Interviewer: The target is the delta subunit of 2-oxoglutarate ferredoxin oxidoreductase from Thermoprotei: MKYLACFLRWFRMPAKRHYKVLIIGDRCKDCGICVYVCPTNVFEKSRKLMNKKGYWVVSPAHPELCVGCKLCEYMCPEFAIVVKYSPKPYSEVIMSSGS

The starting design is an 80-residue minibinder: DEEEYYREEIEKRKFVMREMIEFLLRKKGLSKEEREALKEAVKLYEELENTDDLKEQMRIMKRIHRIFEEHPEFFKKIHQ

Predicted structure:
């Protein structure tokens, strides 16, 4: 994975720390790109939450595996994912887009 | 403001899209179907670079994203 590692380094990845993986649930259209693009398998398709538009919302099922690369955030066509640095361990978070 | 936010986010996404397309094109063993899909993605990326209208940029980006949705095997190649 030399090119992917160089790519992540080019983004100036943060040091190994905890990250919050936030989903704006009403934006998600269950396309699966974030599941496939994540190098550390943070995401899983889920049938636990359906948004207002009738889509199942992806689950950041393993947020402790996040390395902060933001590939999921930047590849999401609906701008539904935000990755933020967190100083402490973080559990799964899904947010409604009603904000 | 909201428009400036999306313009900045689009620039970050354009960069990631470009890097992924270029990385995939350098992989050996691409099928004819995979090569044709990536050629279309390159063409769309070039349109994206020549477009300043925010709504048109988002429309073009969604077309590129659909190519990746239709070819999930690309992500397996990226992780190899």
């Amino acid at each position: 994975m030399k090119y992917l590692a160089c790519f992540l380094r080019w983004f100036r990845m943060p040091a190994k720390r905890h990250y919050k993986v936030l989903i704006i649930g009403d934006r998600c259209k269950d396309c699966g790109i974030c599941v496939y693009v994540c190098p550390t398998n943070v995401f899983e398709k889920s049938r636990k939450l359906m948004n207002k538009k009738g889509y199942w919302v992806v689950s950041p099922a393993h947020p402790e595996l996040c390395v902060g690369c933001k590939l999921c955030e930047y590849m999401c066509p609906e701008f539904a994912i935000v990755v933020k640095y967190s100083p402490k361990p973080y559990s799964e978070v899904i947010m409604s887009s009603g904000s | 403001d909201e428009e400036e936010y999306y313009r900045e986010e689009i620039e970050k996404r354009k960069f990631v899209m470009r890097e992924m397309i270029e990385f995939l094109l350098r992989k050996k063993g691409l099928s004819k179907e995979e090569r044709e899909a990536l050629k279309e993605a390159v063409k769309l990326y070039e349109e994206l670079e020549n477009t300043d209208d925010l709504k048109e940029q988002m429309r073009i980006m969604k077309r590129i994203h659909r190519i990746f949705e239709e070819h999930p095997e690309f992500f397996k190649k990226i992780h190899q």

How does it sit?

Designer: Every structure and binding outcome here is computed rather than measured. The binder's first helix lies along target Tyr3, Phe7, Tyr74, Met75 and Phe79. Its third helix meets target Ile33, Met75, Pro77 and Glu78, and its fourth covers target Tyr36, Val37 and Pro39.

Interviewer: Take Arg13Glu with Phe23Ile. Binder Arg13 hydrogen-bonds to the target's Glu73 backbone and rests against its Tyr74 and Phe79, while binder Phe23 touches target Tyr3. Where does this variant stand relative to the starting design?

Designer: Far behind in the predictions, so the start remains the running best. No reliable binding arrangement emerges. Reversing the charge near target Glu73 could cause repulsion, though either swap may contribute.

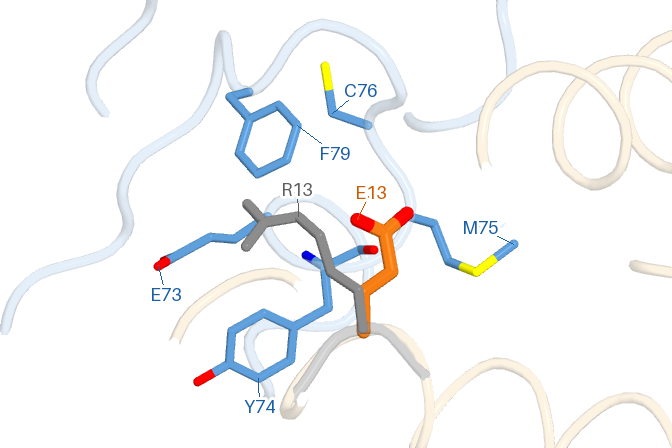
Arg13Glu is overlaid on the earlier pose, with the old side chain gray, the new one orange, and target residues including Glu73, Tyr74 and Phe79 blue. Each close-up shows one of several predicted models, with close polar atoms joined by dashes; the text counts only contacts that most of the models share.

Interviewer: Binder Arg26 grazes target Tyr3, and binder Pro72 lies against target Tyr36. Would Arg26Leu with Pro72Tyr beat the running best?

Designer: Probably not; they're predicted to be about even. Binder Leu26 makes no lasting contact, and Tyr72 meets the same target tyrosine, so the larger ring apparently adds little.

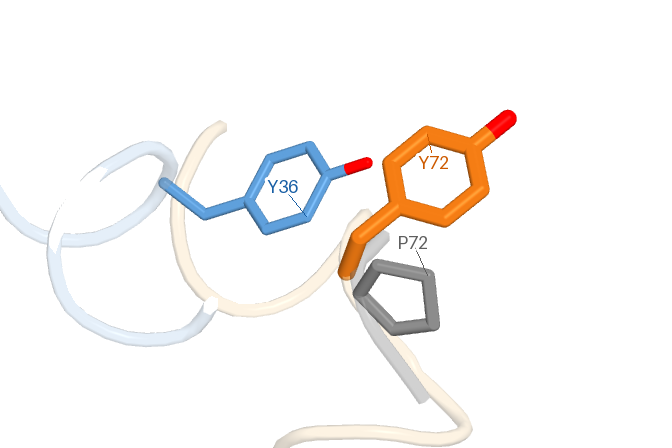
Pro72Tyr is shown beside target Tyr36.

Interviewer: Phe68Gly replaces a third-helix ring resting on target Met75. Does this variant bind more tightly?

Designer: No, less tightly, by prediction. Gly68 only brushes target Ile33, and binder His65 trades its packing against target Met75 for Cys31. Uncovering the hydrophobic methionine probably hurts, and glycine may also loosen the helix.

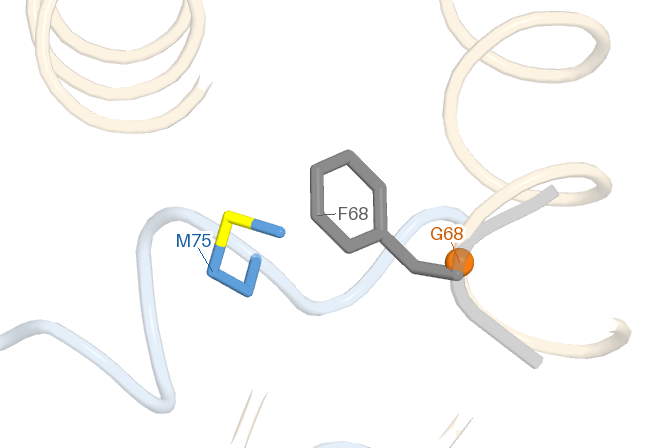
Phe68Gly is shown with target Met75.

Interviewer: Binder Phe15, in the first helix, hardly reaches target Phe7. Is Phe15Leu predicted to be an improvement?

Designer: No, roughly equal. Binder Leu15 and Glu19 both settle against target Tyr3, with Glu19 also hydrogen-bonding to its backbone, but these contacts bring no evident benefit.

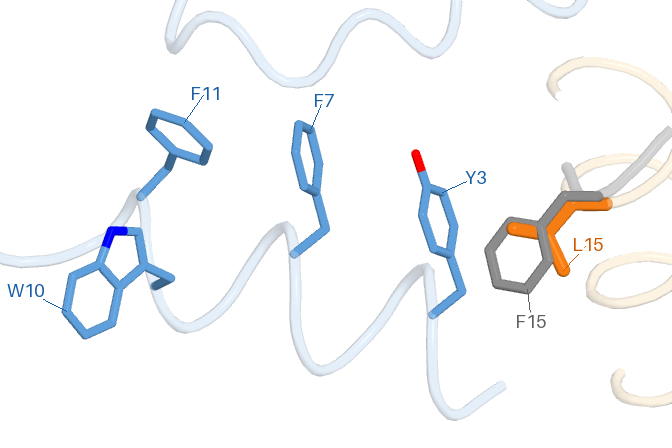
Phe15Leu appears with target Tyr3, Phe7, Trp10 and Phe11.

Interviewer: Arg13Phe with Phe75Met changes the arginine bonded to target Glu73 and the fourth-helix ring against target Tyr36 and Val37. Is the binder likely to be stickier?

Designer: No, it's predicted to be far less sticky, and its placement becomes uncertain. Phenylalanine cannot supply arginine's hydrogen bond, and methionine lacks a flat ring. Either loss could be responsible.

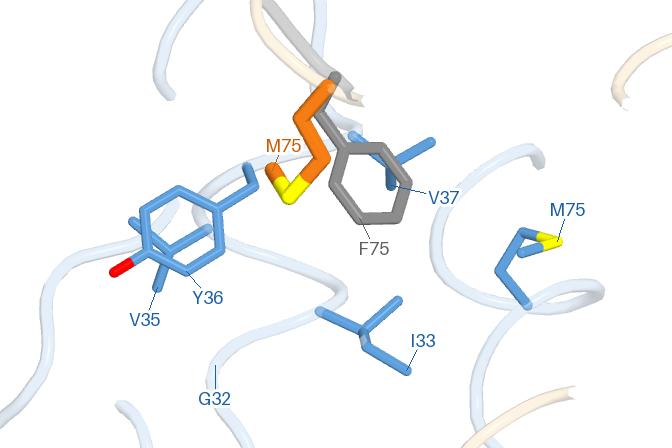
Phe75Met is overlaid on the earlier pose near target Ile33, Tyr36, Val37 and Met75.

Interviewer: Phe15Ile and Arg26Met replace residues that skim target Phe7 and Tyr3, respectively. Is that a tighter or a looser binder?

Designer: Neither; modelled affinity about matches the running best. Neither new side chain holds a contact, suggesting that both positions are peripheral.

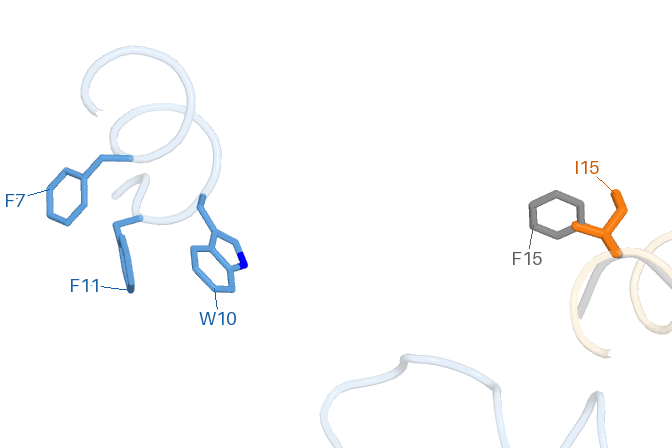
Phe15Ile is shown with target Phe7, Trp10 and Phe11.

Interviewer: Phe75Asn changes only the binder ring lying on target Tyr36 and Val37. Where does it stand?

Designer: Far behind the running best, as computed. Asn75 just grazes target Val37. A small polar amide probably cannot cover this hydrophobic patch as the ring does.

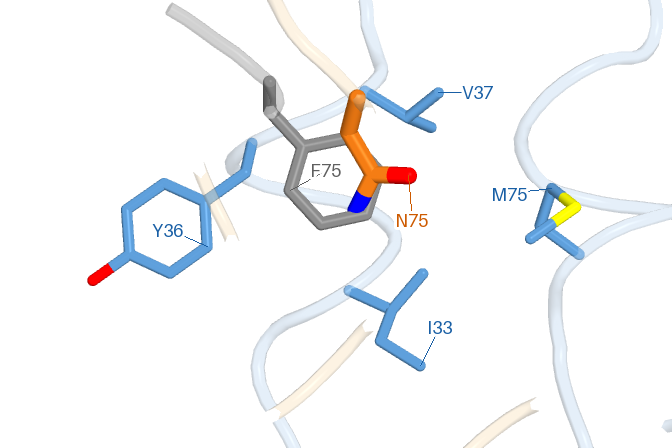
Phe75Asn appears among target Ile33, Tyr36, Val37 and Met75.

Interviewer: Phe15Arg puts a charge where the binder lightly touches target Phe7. If built, would it beat the running best?

Designer: Probably not; the prediction is about even. Arg15 finds no stable partner on the target. With leucine, isoleucine and arginine all tolerated, this position seems to contribute little.

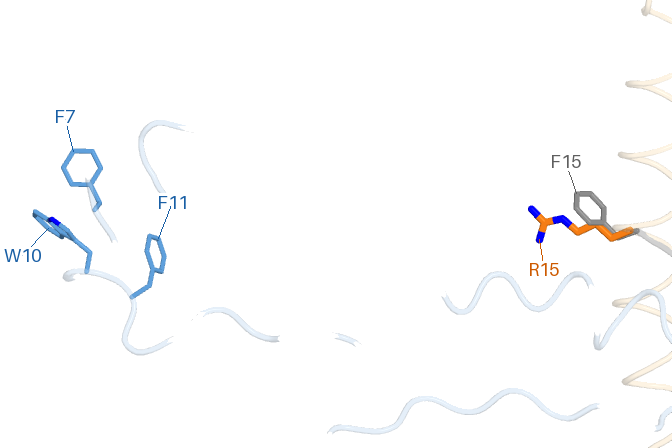
Phe15Arg is shown with target Phe7, Trp10 and Phe11.

Interviewer: Consider His65Tyr with His79Leu. Binder His65 contacts target Ile33, Met75 and Pro77, hydrogen-bonding to the Met75 backbone. Binder His79 touches target Val37 and Pro39 and bonds to the backbone of Tyr36 and Val37. Does the variant bind more tightly?

Designer: Yes, it's predicted to, and it becomes the running best. Tyr65 keeps the same packing partners but bonds to the backbone of target Tyr74. Leu79 gives up the hydrogen bonds while staying against target Val37 and Pro39. Tyrosine's longer reach may help, as may leucine's match to a nonpolar surface, but this pair cannot separate them.

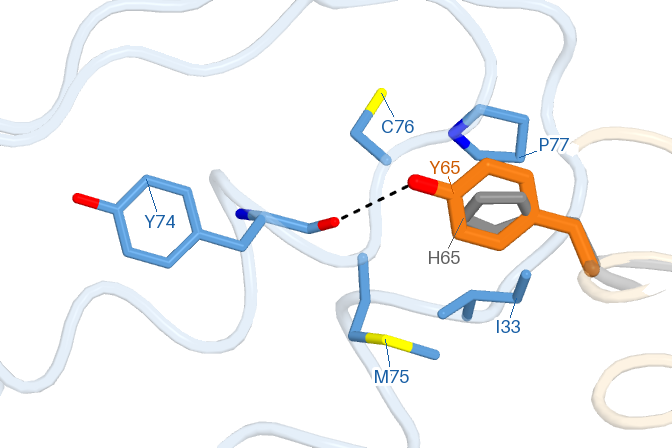
His65Tyr appears with target Ile33, Tyr74, Met75 and Pro77.

Interviewer: In the first helix, binder Glu9 rests on target Phe79, close to the similarly charged target Glu73. Is Glu9Gln predicted to improve on the new running best?

Designer: Yes, an improvement, and it is carried forward. Gln9 hydrogen-bonds to target Glu73 and lies against Tyr74 and Phe79. Binder Arg13 also exchanges a backbone bond to target Tyr74 for one to Cys76. The neutral amide probably turns a repulsion into an attraction while keeping the same reach.

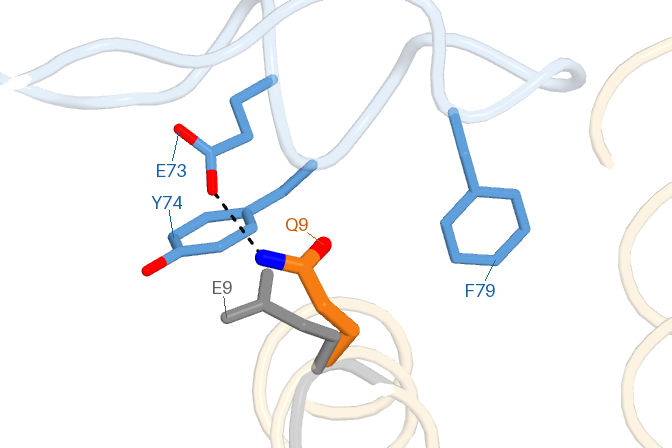
Glu9Gln is shown near target Glu73, Tyr74 and Phe79, with the old binder overlaid on the new pose.

Interviewer: Tyr65His reverts the residue now touching target Met75 and Pro77 and bonding to the Tyr74 backbone. Is that likely to make the binder stickier?

Designer: No, it's expected to be less sticky, so tyrosine stays. His65 contacts target Ile33, Met75 and Pro77, and its hydrogen bond returns to the Met75 backbone. This isolates a benefit from tyrosine, perhaps through its larger ring or a better-placed bond.

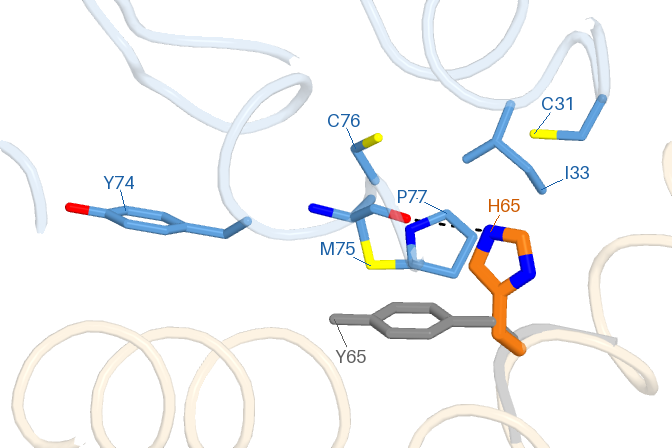
Tyr65His appears with target Ile33, Tyr74, Met75 and Pro77.

Interviewer: Gln9Gly with Glu19Val changes the glutamine against target Glu73, Tyr74 and Phe79, and a glutamate against target Phe7. Tighter or looser?

Designer: Much looser, in the predictions. Gly9 scarcely reaches target Phe79, and Val19 has no persistent contact. Binder Tyr5 picks up target Phe79, and binder Arg13 takes over from Tyr65 in bonding to the target's Tyr74 backbone, while binder Phe68 and Phe75 come off target Met75. The interface seems to shift broadly, and either swap could drive that.

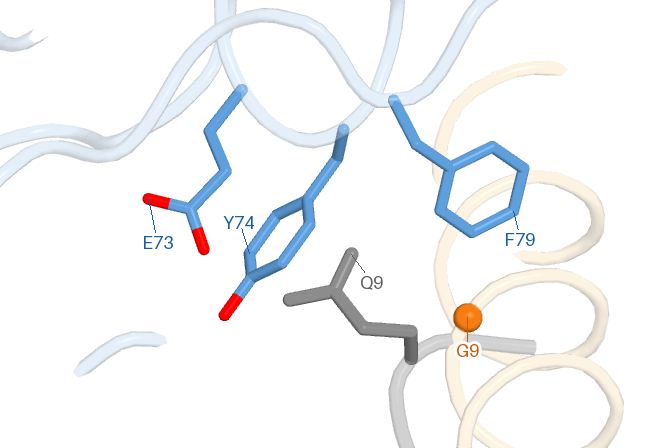
Gln9Gly is shown with target Glu73, Tyr74 and Phe79.

Interviewer: Asp1Ser and Lys27Phe alter binder loop residues that make no consistent contact with the target. Where does this variant stand?

Designer: Ahead in predicted binding, so both swaps join the running best. Neither new residue steadily touches the target, and the contacts don't explain the gain.

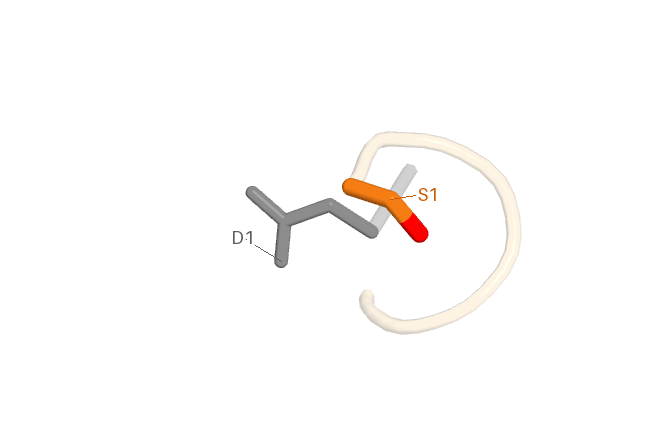
Asp1Ser is shown with no target residue near enough to draw.

Interviewer: Binder Gln9 bonds to target Glu73, and binder Arg13 to the backbone of target Glu73 and Cys76. Both lean on target Tyr74 and Phe79. Would Gln9Asn with Arg13Leu beat the running best?

Designer: Probably not; it's predicted to fall far short, with no dependable placement on the target. Asparagine has less reach, and leucine's side chain cannot hydrogen-bond. Binder Arg13 looks important, although its replacements by glutamate, phenylalanine and leucine each come with another swap.

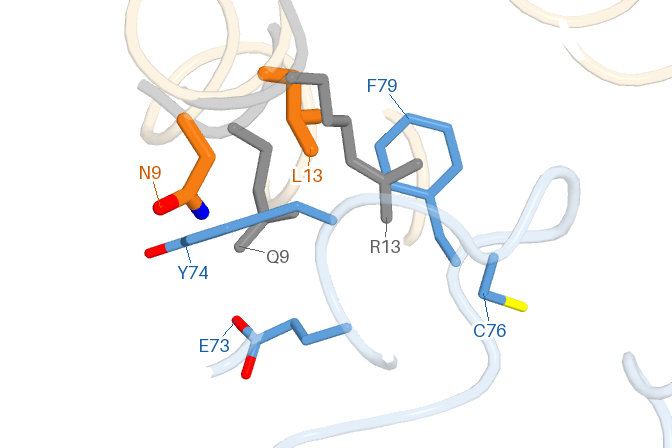
Arg13Leu and Gln9Asn are overlaid on the earlier pose beside target Glu73, Tyr74, Cys76 and Phe79.

Interviewer: Along the first helix, binder Lys12 touches target Tyr74, and binder Met20 touches target Phe7 and Met75. Does Lys12Val with Met20Ile bind more tightly?

Designer: No, less tightly, as modelled. Val12 still meets target Tyr74, while Ile20 keeps target Met75 but trades Phe7 for Leu4. Short, beta-branched side chains may fit less well or strain the helix, and the cost can't be assigned to either alone.

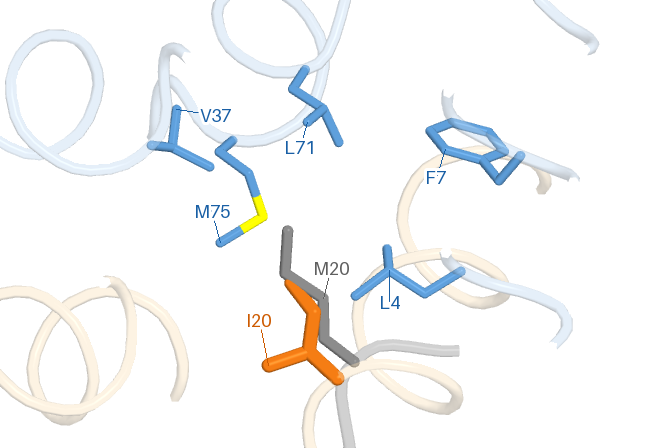
Met20Ile appears with target Leu4, Phe7 and Met75.

Interviewer: Binder Phe75 now nestles among target Ile33, Tyr36, Val37 and Met75. Is Phe75Tyr predicted to be an improvement?

Designer: No, a large step backward. Tyr75 retains target Tyr36 and Val37 but loses Ile33 and Met75. The only addition is a hydroxyl, which is probably too polar or too bulky for this hydrophobic pocket.

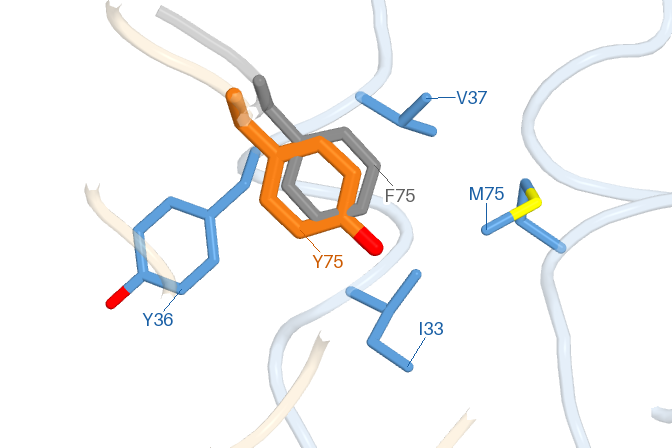
Phe75Tyr is shown among target Ile33, Tyr36, Val37 and Met75.

Interviewer: Suppose Phe75Tyr, in that same pocket, comes with Phe15Leu, replacing a ring that now rests on target Trp10. Is the binder likely to be stickier than the running best?

Designer: No, it's predicted to be far less sticky. Leu15 has no steady partner, and Tyr75 touches target Tyr36, Val37 and Met75 but still misses Ile33. Tyrosine is the likely cause, since it is so costly alone.

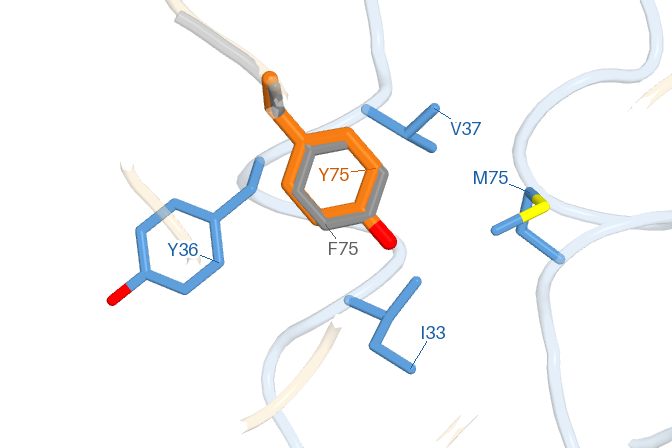
Phe75Tyr in the paired variant appears with target Ile33, Tyr36, Val37 and Met75.

Interviewer: Gln80Asn shortens the binder's terminal residue, whose backbone hydrogen-bonds to that of target Met1. Tighter or looser?

Designer: Neither; computed affinity is about the same, and the running best stands. Asn80 keeps no regular contact, suggesting that the bond between the chain ends matters little.

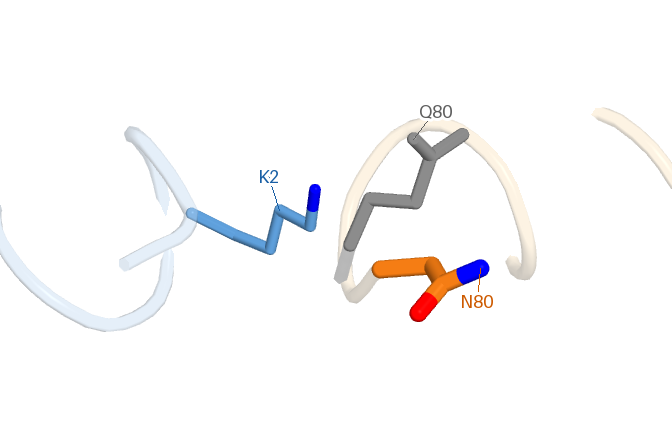
Gln80Asn is shown near target Lys2.

Interviewer: Which design is best overall?

Designer: The one carrying Asp1Ser, Glu9Gln, Lys27Phe, His65Tyr and His79Leu. It is predicted to bind far better than the start, with a confidently modelled interface.

Its sequence is: SEEEYYREQIEKRKFVMREMIEFLLRFKGLSKEEREALKEAVKLYEELENTDDLKEQMRIMKRIYRIFEEHPEFFKKILQ

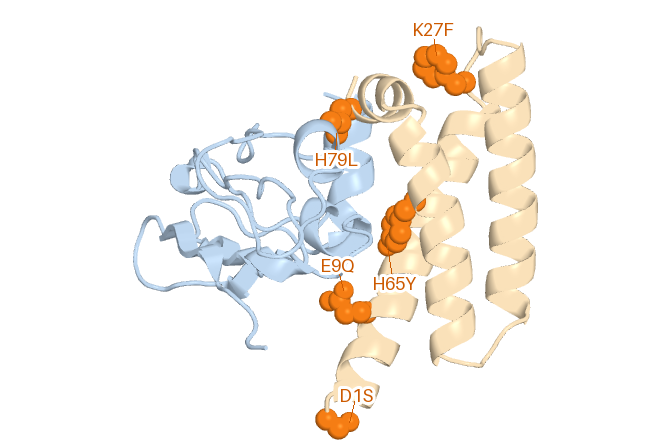
The final complex shows the target in pale blue, the binder in pale orange, and side chains that differ from the start as orange spheres.

Interviewer: What does this target want from a binder?

Designer: The predictions favor hydrophobic cover over target Ile33, Tyr36, Val37 and Met75. That means phenylalanine at binder position 75, where even tyrosine is costly, and a ring kept at 68. Binder position 65 does better with tyrosine than histidine, reaching the backbone of target Tyr74.

Around target Glu73, Tyr74 and Phe79, they favor long hydrogen-bond donors: neutral glutamine at binder position 9 and, judging only from paired swaps, arginine at 13. Binder Lys12, Met20 and Leu79 are reasonable to keep, as are Ser1 and Phe27, though none is tested alone. Binder positions 15, 26, 72 and 80 tolerate the swaps tried.

They argue against negative charge beside target Glu73, glycine in place of interface side chains, and polar groups in the pocket that holds binder Phe75.